Target, a ChrR-like cupin domain-containing protein from bacteria: MSDSQSESRPRVSYVHAGEKPFVDVKAQMQGDRRISVWLKMMNLTPERAFFHTRYDPGLVLQRHSHHSHHYVFVIRGDVRFDGEHCRAGSLIELPEGASFGPIVVGESGAETIEVYFGDCRPIPADLQEWEAIKQERGITELPNPELDVPDWFGERTD

Starting nanobody, numbered sequentially along the chain: EVQLQESGGGLVQAGGSLRLSCAASGRISDDYRMGWFRQAPGKEREFVAEITLISGNTYYADSVKGRFTISRDNAKNTVYLQMNSLKPEDTAVYYCAALGSWFLLKDYWGQGTQVTVSS

This is the structural model for those sequences.
């Protein structure tokens, strides 16, 4: 029944909000509270990523960079990136290799749209700074939850 | 495809010592941390100790501070947990883990090794 003469022309594709779940991708204890990052992975290929991200209130993340140029657009709440206060409507442009952070999420949390033009995997930039922040703020990182992602994803050591 | 293999578990009397080893089958990036978790019957898995691969910094759960020491052999991709002054409350399955420093990175877990501390 397949048409072996199918064209390889560009096609419009759709991903509607209800088709993808928010999945817990990182958790940590901040004091006695469990705090998480949630991703809706609306597009994920080796060449591009498009995430709808939900940050739990008060989340703190370490300074990092990426091997790709990317944008973060804040759609709800607020977040500080490297001390810069970004509220809903803010666009942050992150050139490839730019180090930014720490990330400090506001008390009501934040939601962002994040678009990567390449590898979306973060690269830690200052582990000594992160160790100091964890001690200062009482943060204990938990193991990352198991993710159902393509085999090419998540392994930088290979 | 990195696999972690624990060894060194067993039965020991209270006040005794054991040394656990965790060997990785391949290279683990220096931005990982390696460590130990444990799970007693009917309880949730809990953090025990970790060491960061890039800096060698170590962290311990309050319940084991002063009794347990984590270390690594840089040449062999092997992490050790020296457990002294063992208590019956330390009885658990101990799991080795290599944890990515960031979300969206794969974590690696061993199969676990039983430690039983008799009173």

All structures and effects on binding here are computed predictions, presumably reasonable guesses but never measured.

## Step 1: L105I

Introducing L105I into the binder leaves its predicted affinity about unchanged. In CDR3, isoleucine rests against the target's Arg156 as leucine does. The binder's Lys106 loses its salt bridge to target Glu155 at no evident cost. The starting design remains the running best.

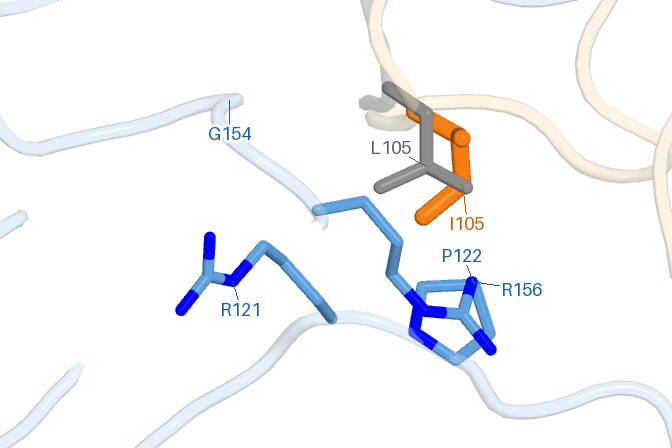
L105I near target Arg121, Pro122 and Arg156, with the old side chain gray, the new one orange and target residues blue. Each close-up shows one of several predicted models, with close polar atoms joined by dashes; only those that persist from model to model count as bonds in the text.

## Step 2: Y59P

For the Y59P variant, predicted binding persists about unchanged. Proline removes a CDR2 hydrogen bond to target Glu131, which the binder's Ser55 now touches instead. The binder's Leu105–Arg156 and Lys106–Glu155 contacts with the target also go, so these links seem dispensable. The mutation is not kept.

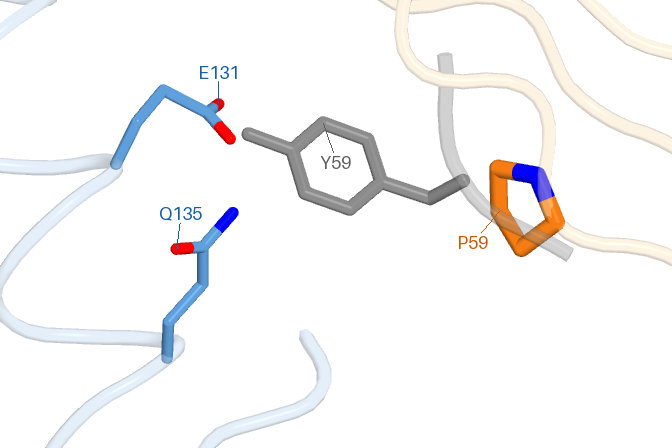
Y59P near target Glu131 and Gln135.

## Step 3: S55H/S101R

In this model, S55H/S101R appears to leave the binder worse at binding. Beforehand, Ser55 in CDR2 has no stable contact, while the backbone of Ser101 in CDR3 hydrogen-bonds to target Gln62. The variant cannot be placed reliably on the target. Either larger side chain could be responsible, and both are dropped.

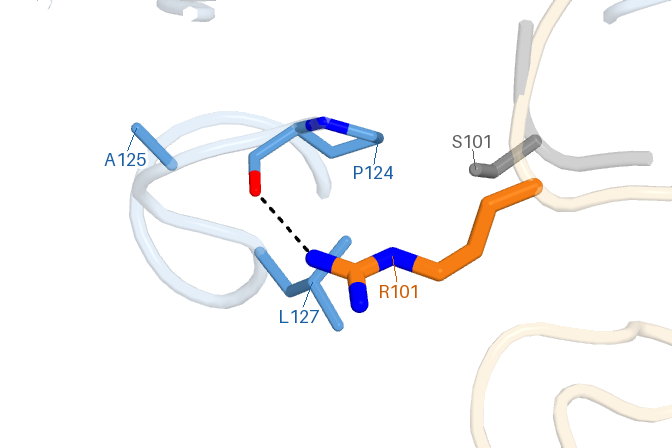
S101R near target Pro124, Ala125 and Leu127.

## Step 4: R33I/F103Q

The R33I/F103Q variant is predicted to bind the target less well. It removes both the charge that pairs Arg33 in CDR1 with target Glu141 and the CDR3 ring that lies against target Val25 and Lys26. No dependable binding arrangement emerges, and either loss could be the cause. The running best stands.

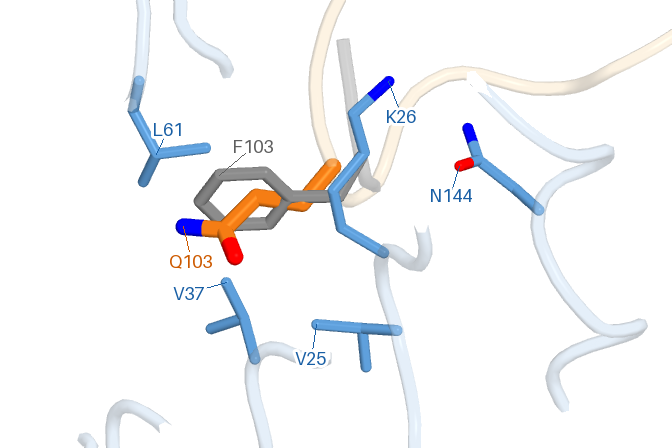
F103Q near target Val25, Lys26 and Val37.

## Step 5: R33Y/L99V

Introducing R33Y/L99V decreases the predicted affinity. Tyrosine cannot reproduce the salt bridge to target Glu141, and valine has less reach than Leu99, which touches target Pro143 from CDR3. The binder's placement becomes uncertain, and the two effects cannot be separated. Neither mutation is kept.

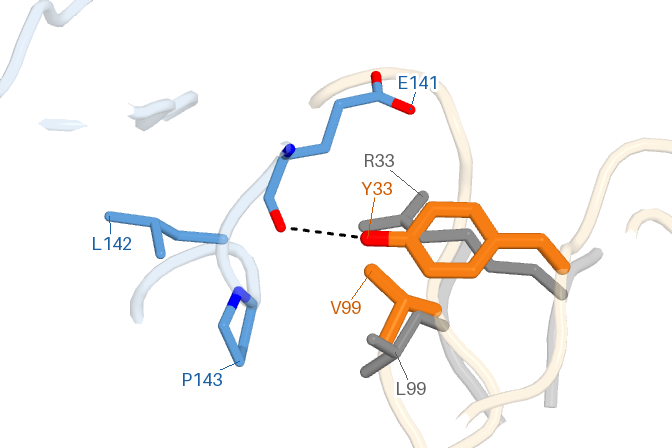
R33Y/L99V near target Glu141, Leu142 and Pro143.

## Step 6: L99A

For the L99A variant, computed binding deteriorates. Leu99 joins the binder's framework residues Phe37 and Trp109 in a hydrophobic patch on target Pro143. Trimming it to a methyl group is enough to leave the complex poorly defined, suggesting that the patch needs leucine's bulk. Leu99 stays.

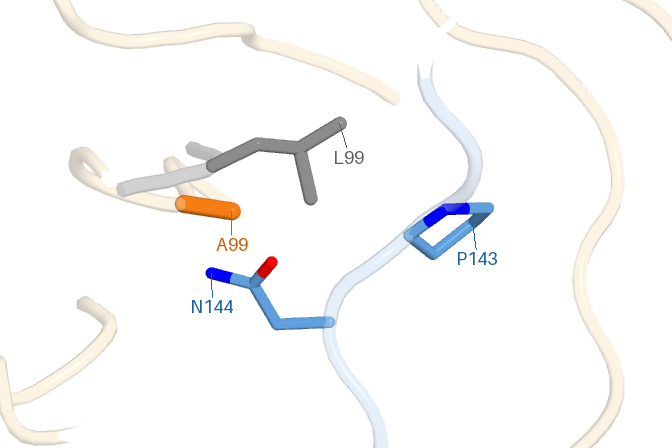
L99A near target Pro143 and Asn144.

## Step 7: S29P

In this model, S29P appears to leave the binder no better or worse at binding. Ser29 in CDR1 has no lasting contact, whereas proline leans on target Arg156. The added contact seems to be worth little, and the running best is unchanged.

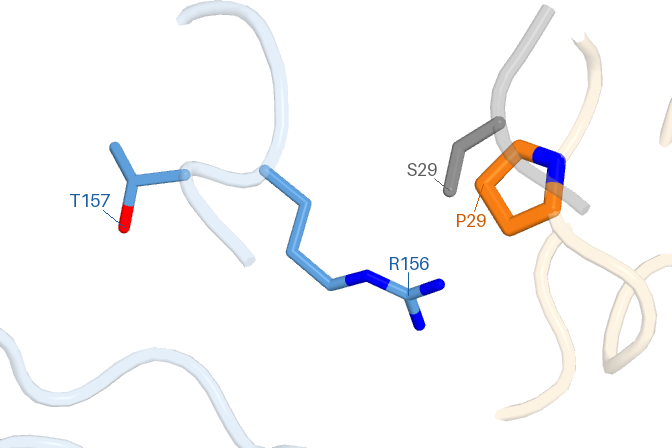
S29P near target Arg156 and Thr157.

## Step 8: D107T

The D107T variant is expected to bind about equally well. Asp107 in CDR3 touches target Asn144 and hydrogen-bonds to its backbone, while threonine keeps neither contact. This design apparently tolerates the loss, but the mutation is not adopted.

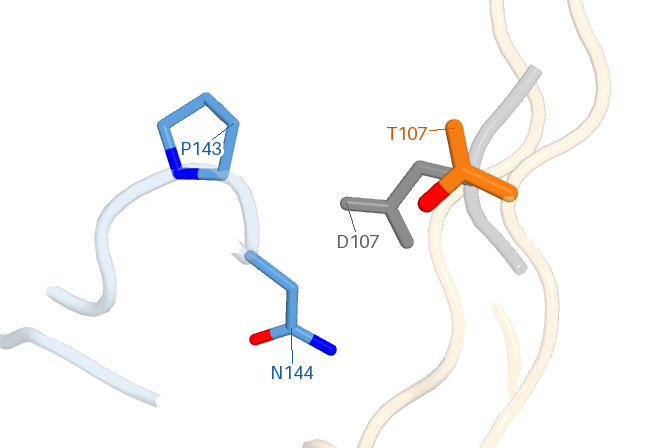
D107T near target Pro143 and Asn144.

## Step 9: Y108H

Introducing Y108H leaves the predicted affinity much the same. Tyr108 in CDR3 only grazes target Thr157, so little seems to be lost when histidine makes no stable contact. The binder's Lys106 adds a contact with target Gly154. The starting design is still the running best.

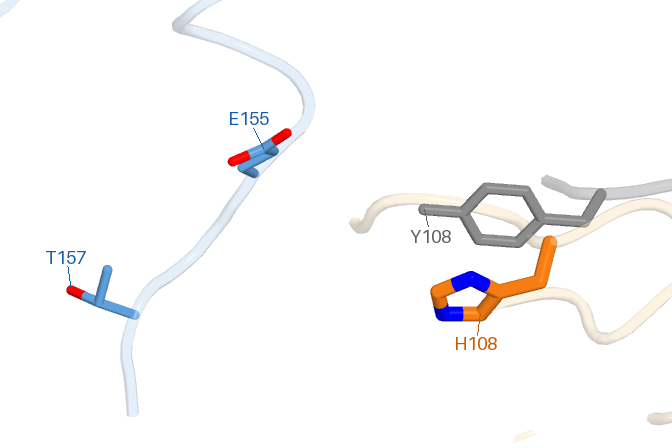
Y108H near target Glu155 and Thr157.

## Step 10: I54F/F103Y

For the I54F/F103Y variant, predicted binding improves greatly. In CDR2, Phe54 extends isoleucine's contact with target Leu127 to Gln128 along the same helix. In CDR3, Tyr103 keeps target Val25 and Lys26 and also reaches Val37 and Leu39. Broader packing plausibly explains the gain, though neither mutation can be credited alone. It comes despite the binder's Lys106 losing its backbone hydrogen bond to target Gly154 and its salt bridge to Glu155. This variant becomes the running best.

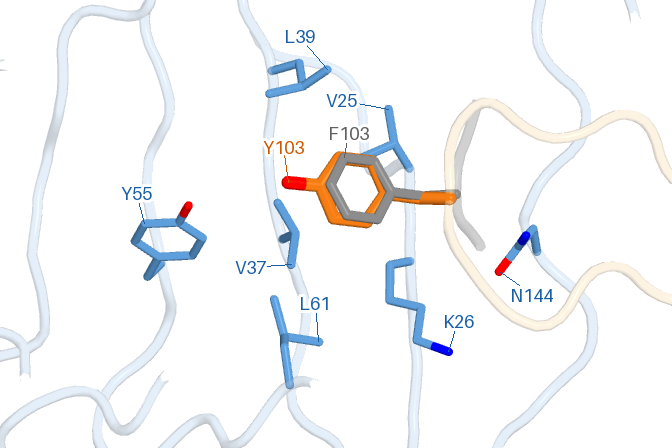
F103Y near target Val25, Lys26, Val37 and Leu39.

## Step 11: S101L/W102L

In this model, S101L/W102L appears to leave the binder far worse at binding. In CDR3, Leu101 keeps the backbone bond to target Gln62 and adds packing on Leu127, which the binder's Asp31 stops touching. Leu102 retains most of tryptophan's contacts, trading target Leu61 for Pro124. The binder's Arg33 also comes close to target Lys26, pairing two positive charges. Repulsion or crowding may contribute, but this step cannot assign the loss to either mutation. The pair is discarded.

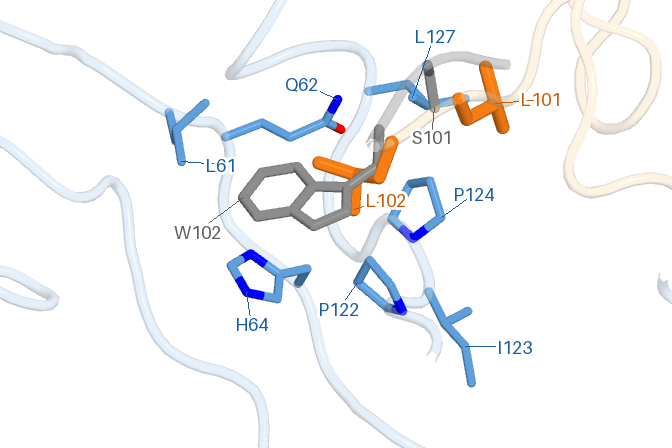
S101L/W102L near target Gln62, His64, Pro122, Pro124 and Leu127.

## Step 12: D107T

Built on the current running best, the D107T variant is predicted to bind the target less well. Threonine loses aspartate's hydrogen bond to the backbone of target Asn144 and only brushes that residue. A new bond from the binder's Asn57 to target Glu131 does not appear to compensate. The same mutation is about neutral in step 8, so Asp107 may matter more now that neighboring Lys106 has lost its polar links. Asp107 stays.

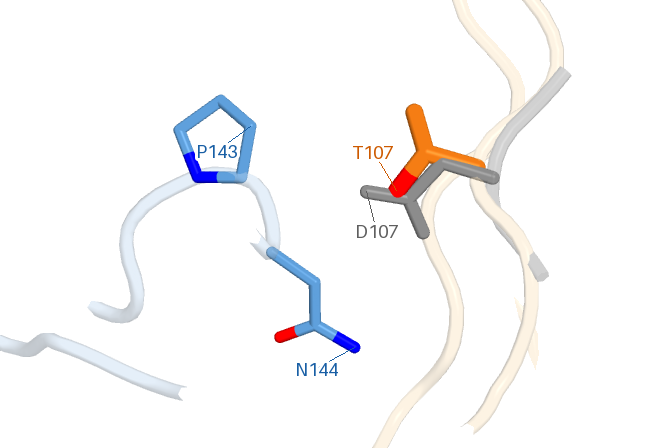
D107T near target Pro143 and Asn144.

## Step 13: G100A

Introducing G100A increases the predicted affinity. Like glycine, alanine at this CDR3 position hardly touches target Asn144, so the benefit looks indirect. The binder's Leu105 gains a backbone hydrogen bond to target Asn144, while its Ser55 packs against target Glu131 and its Asn57 hydrogen-bonds to that glutamate. Alanine restricts backbone motion and may hold the loop in a favorable shape. G100A joins the running best.

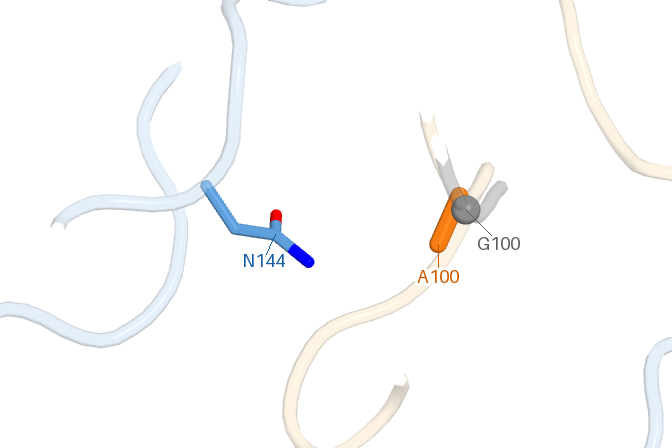
G100A near target Asn144.

## Step 14: F54R

For the F54R variant, modelled binding deteriorates sharply. Arginine still touches target Leu127 but loses Gln128. The binder's Ser55 and Asn57 release target Glu131 and its Asp31 leaves Leu127, while only Tyr59 gains a hydrogen bond to Glu131. A flexible, charged chain seems a poor substitute for a flat ring on this helix, even with a glutamate nearby. Phe54 is retained.

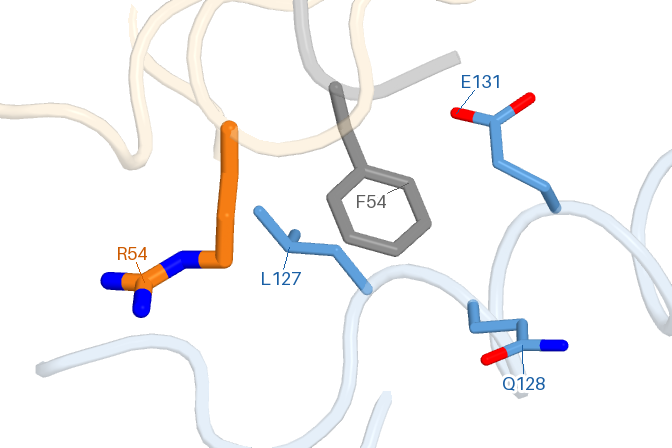
F54R near target Leu127, Gln128 and Glu131.

## Step 15: R33G

In this model, R33G appears to leave the binder much worse at binding. Glycine loses both the packing and the salt bridge with target Glu141, and the binder's Ser55 slips off target Glu131. This single mutation suggests that Arg33 is an anchor, consistent with steps 4 and 5. The running best holds.

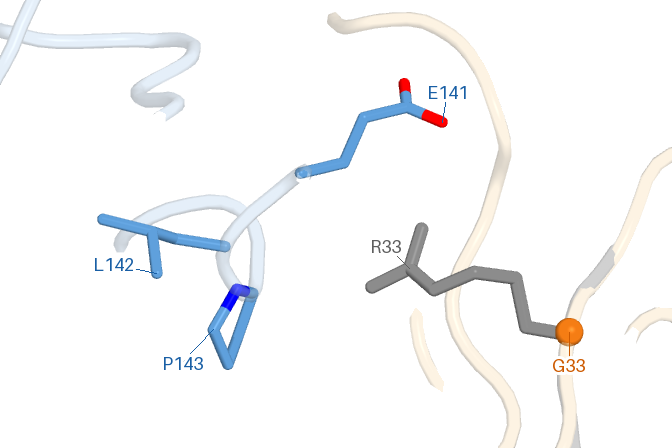
R33G near target Glu141, Leu142 and Pro143.

## Step 16: F54K

The F54K variant is predicted to bind far worse. Like arginine, lysine keeps target Leu127 and loses Gln128, and the binder's Tyr59 replaces Ser55 and Asn57 at target Glu131. The binder's Ser101 also loses a hydrogen bond to target Gln62. Both basic substitutions point to a preference for a broad nonpolar surface at position 54, so phenylalanine stays.

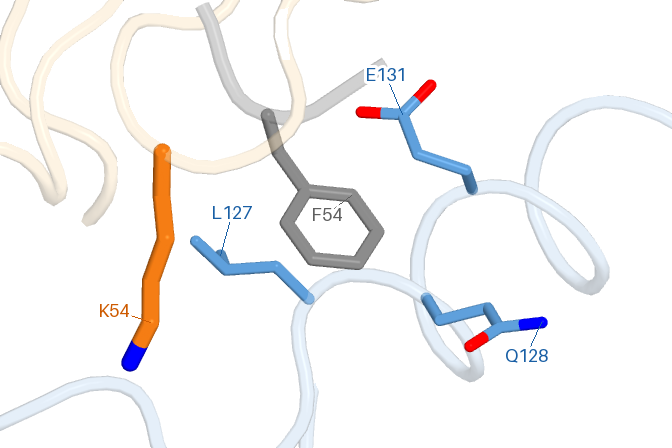
F54K near target Leu127, Gln128 and Glu131.

## Step 17: W102L

Introducing W102L increases the predicted affinity. Leucine keeps tryptophan's packing on target Gln62, His64 and Pro122 and its backbone bond to Asn144, while exchanging Leu61 for Pro124. The smaller side chain may fit better beside the two prolines. This casts suspicion on S101L in step 11, although that design also lacks Ala100. W102L is carried forward.

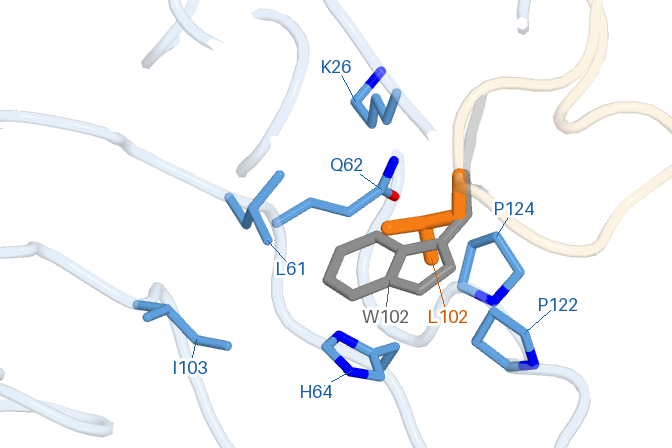
W102L near target Leu61, Gln62, His64, Pro122 and Pro124.

## What the predictions favor

The best design overall carries I54F/G100A/W102L/F103Y and is predicted to bind far better than the start, with a confidently modelled interface.

Final sequence: EVQLQESGGGLVQAGGSLRLSCAASGRISDDYRMGWFRQAPGKEREFVAEITLFSGNTYYADSVKGRFTISRDNAKNTVYLQMNSLKPEDTAVYYCAALASLYLLKDYWGQGTQVTVSS

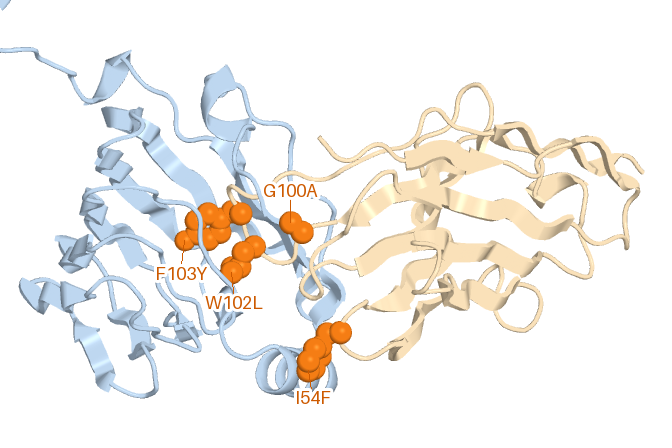
The whole final complex, with the target pale blue, the binder pale orange and side chains that differ from the start as orange spheres.

The predictions favor a largely nonpolar CDR3 surface: Leu102 against target His64, Pro122 and Pro124, Tyr103 across target Val25, Lys26, Val37 and Leu39, and Leu104, never varied, on target Leu39, Phe51 and Phe153. Ala100 seems to support this loop. In CDR2, position 54 favors an aromatic ring against target Leu127 and Gln128, with the binder's Ser55 and Asn57 meeting target Glu131.

The target's stretch from Glu141 to Asn144 appears to want a positive partner in Arg33, hydrophobic bulk from Leu99 alongside Phe37 and Trp109, and hydrogen bonds from Asp107 and the CDR3 backbone.

The predictions argue against removing Arg33 or Asp107, shortening Leu99, or putting a positive charge at binder position 54. Enlarging Ser101 also looks risky, though it is only tried in pairs. The mutations tried at binder positions 29, 59, 105 and 108 make little predicted difference.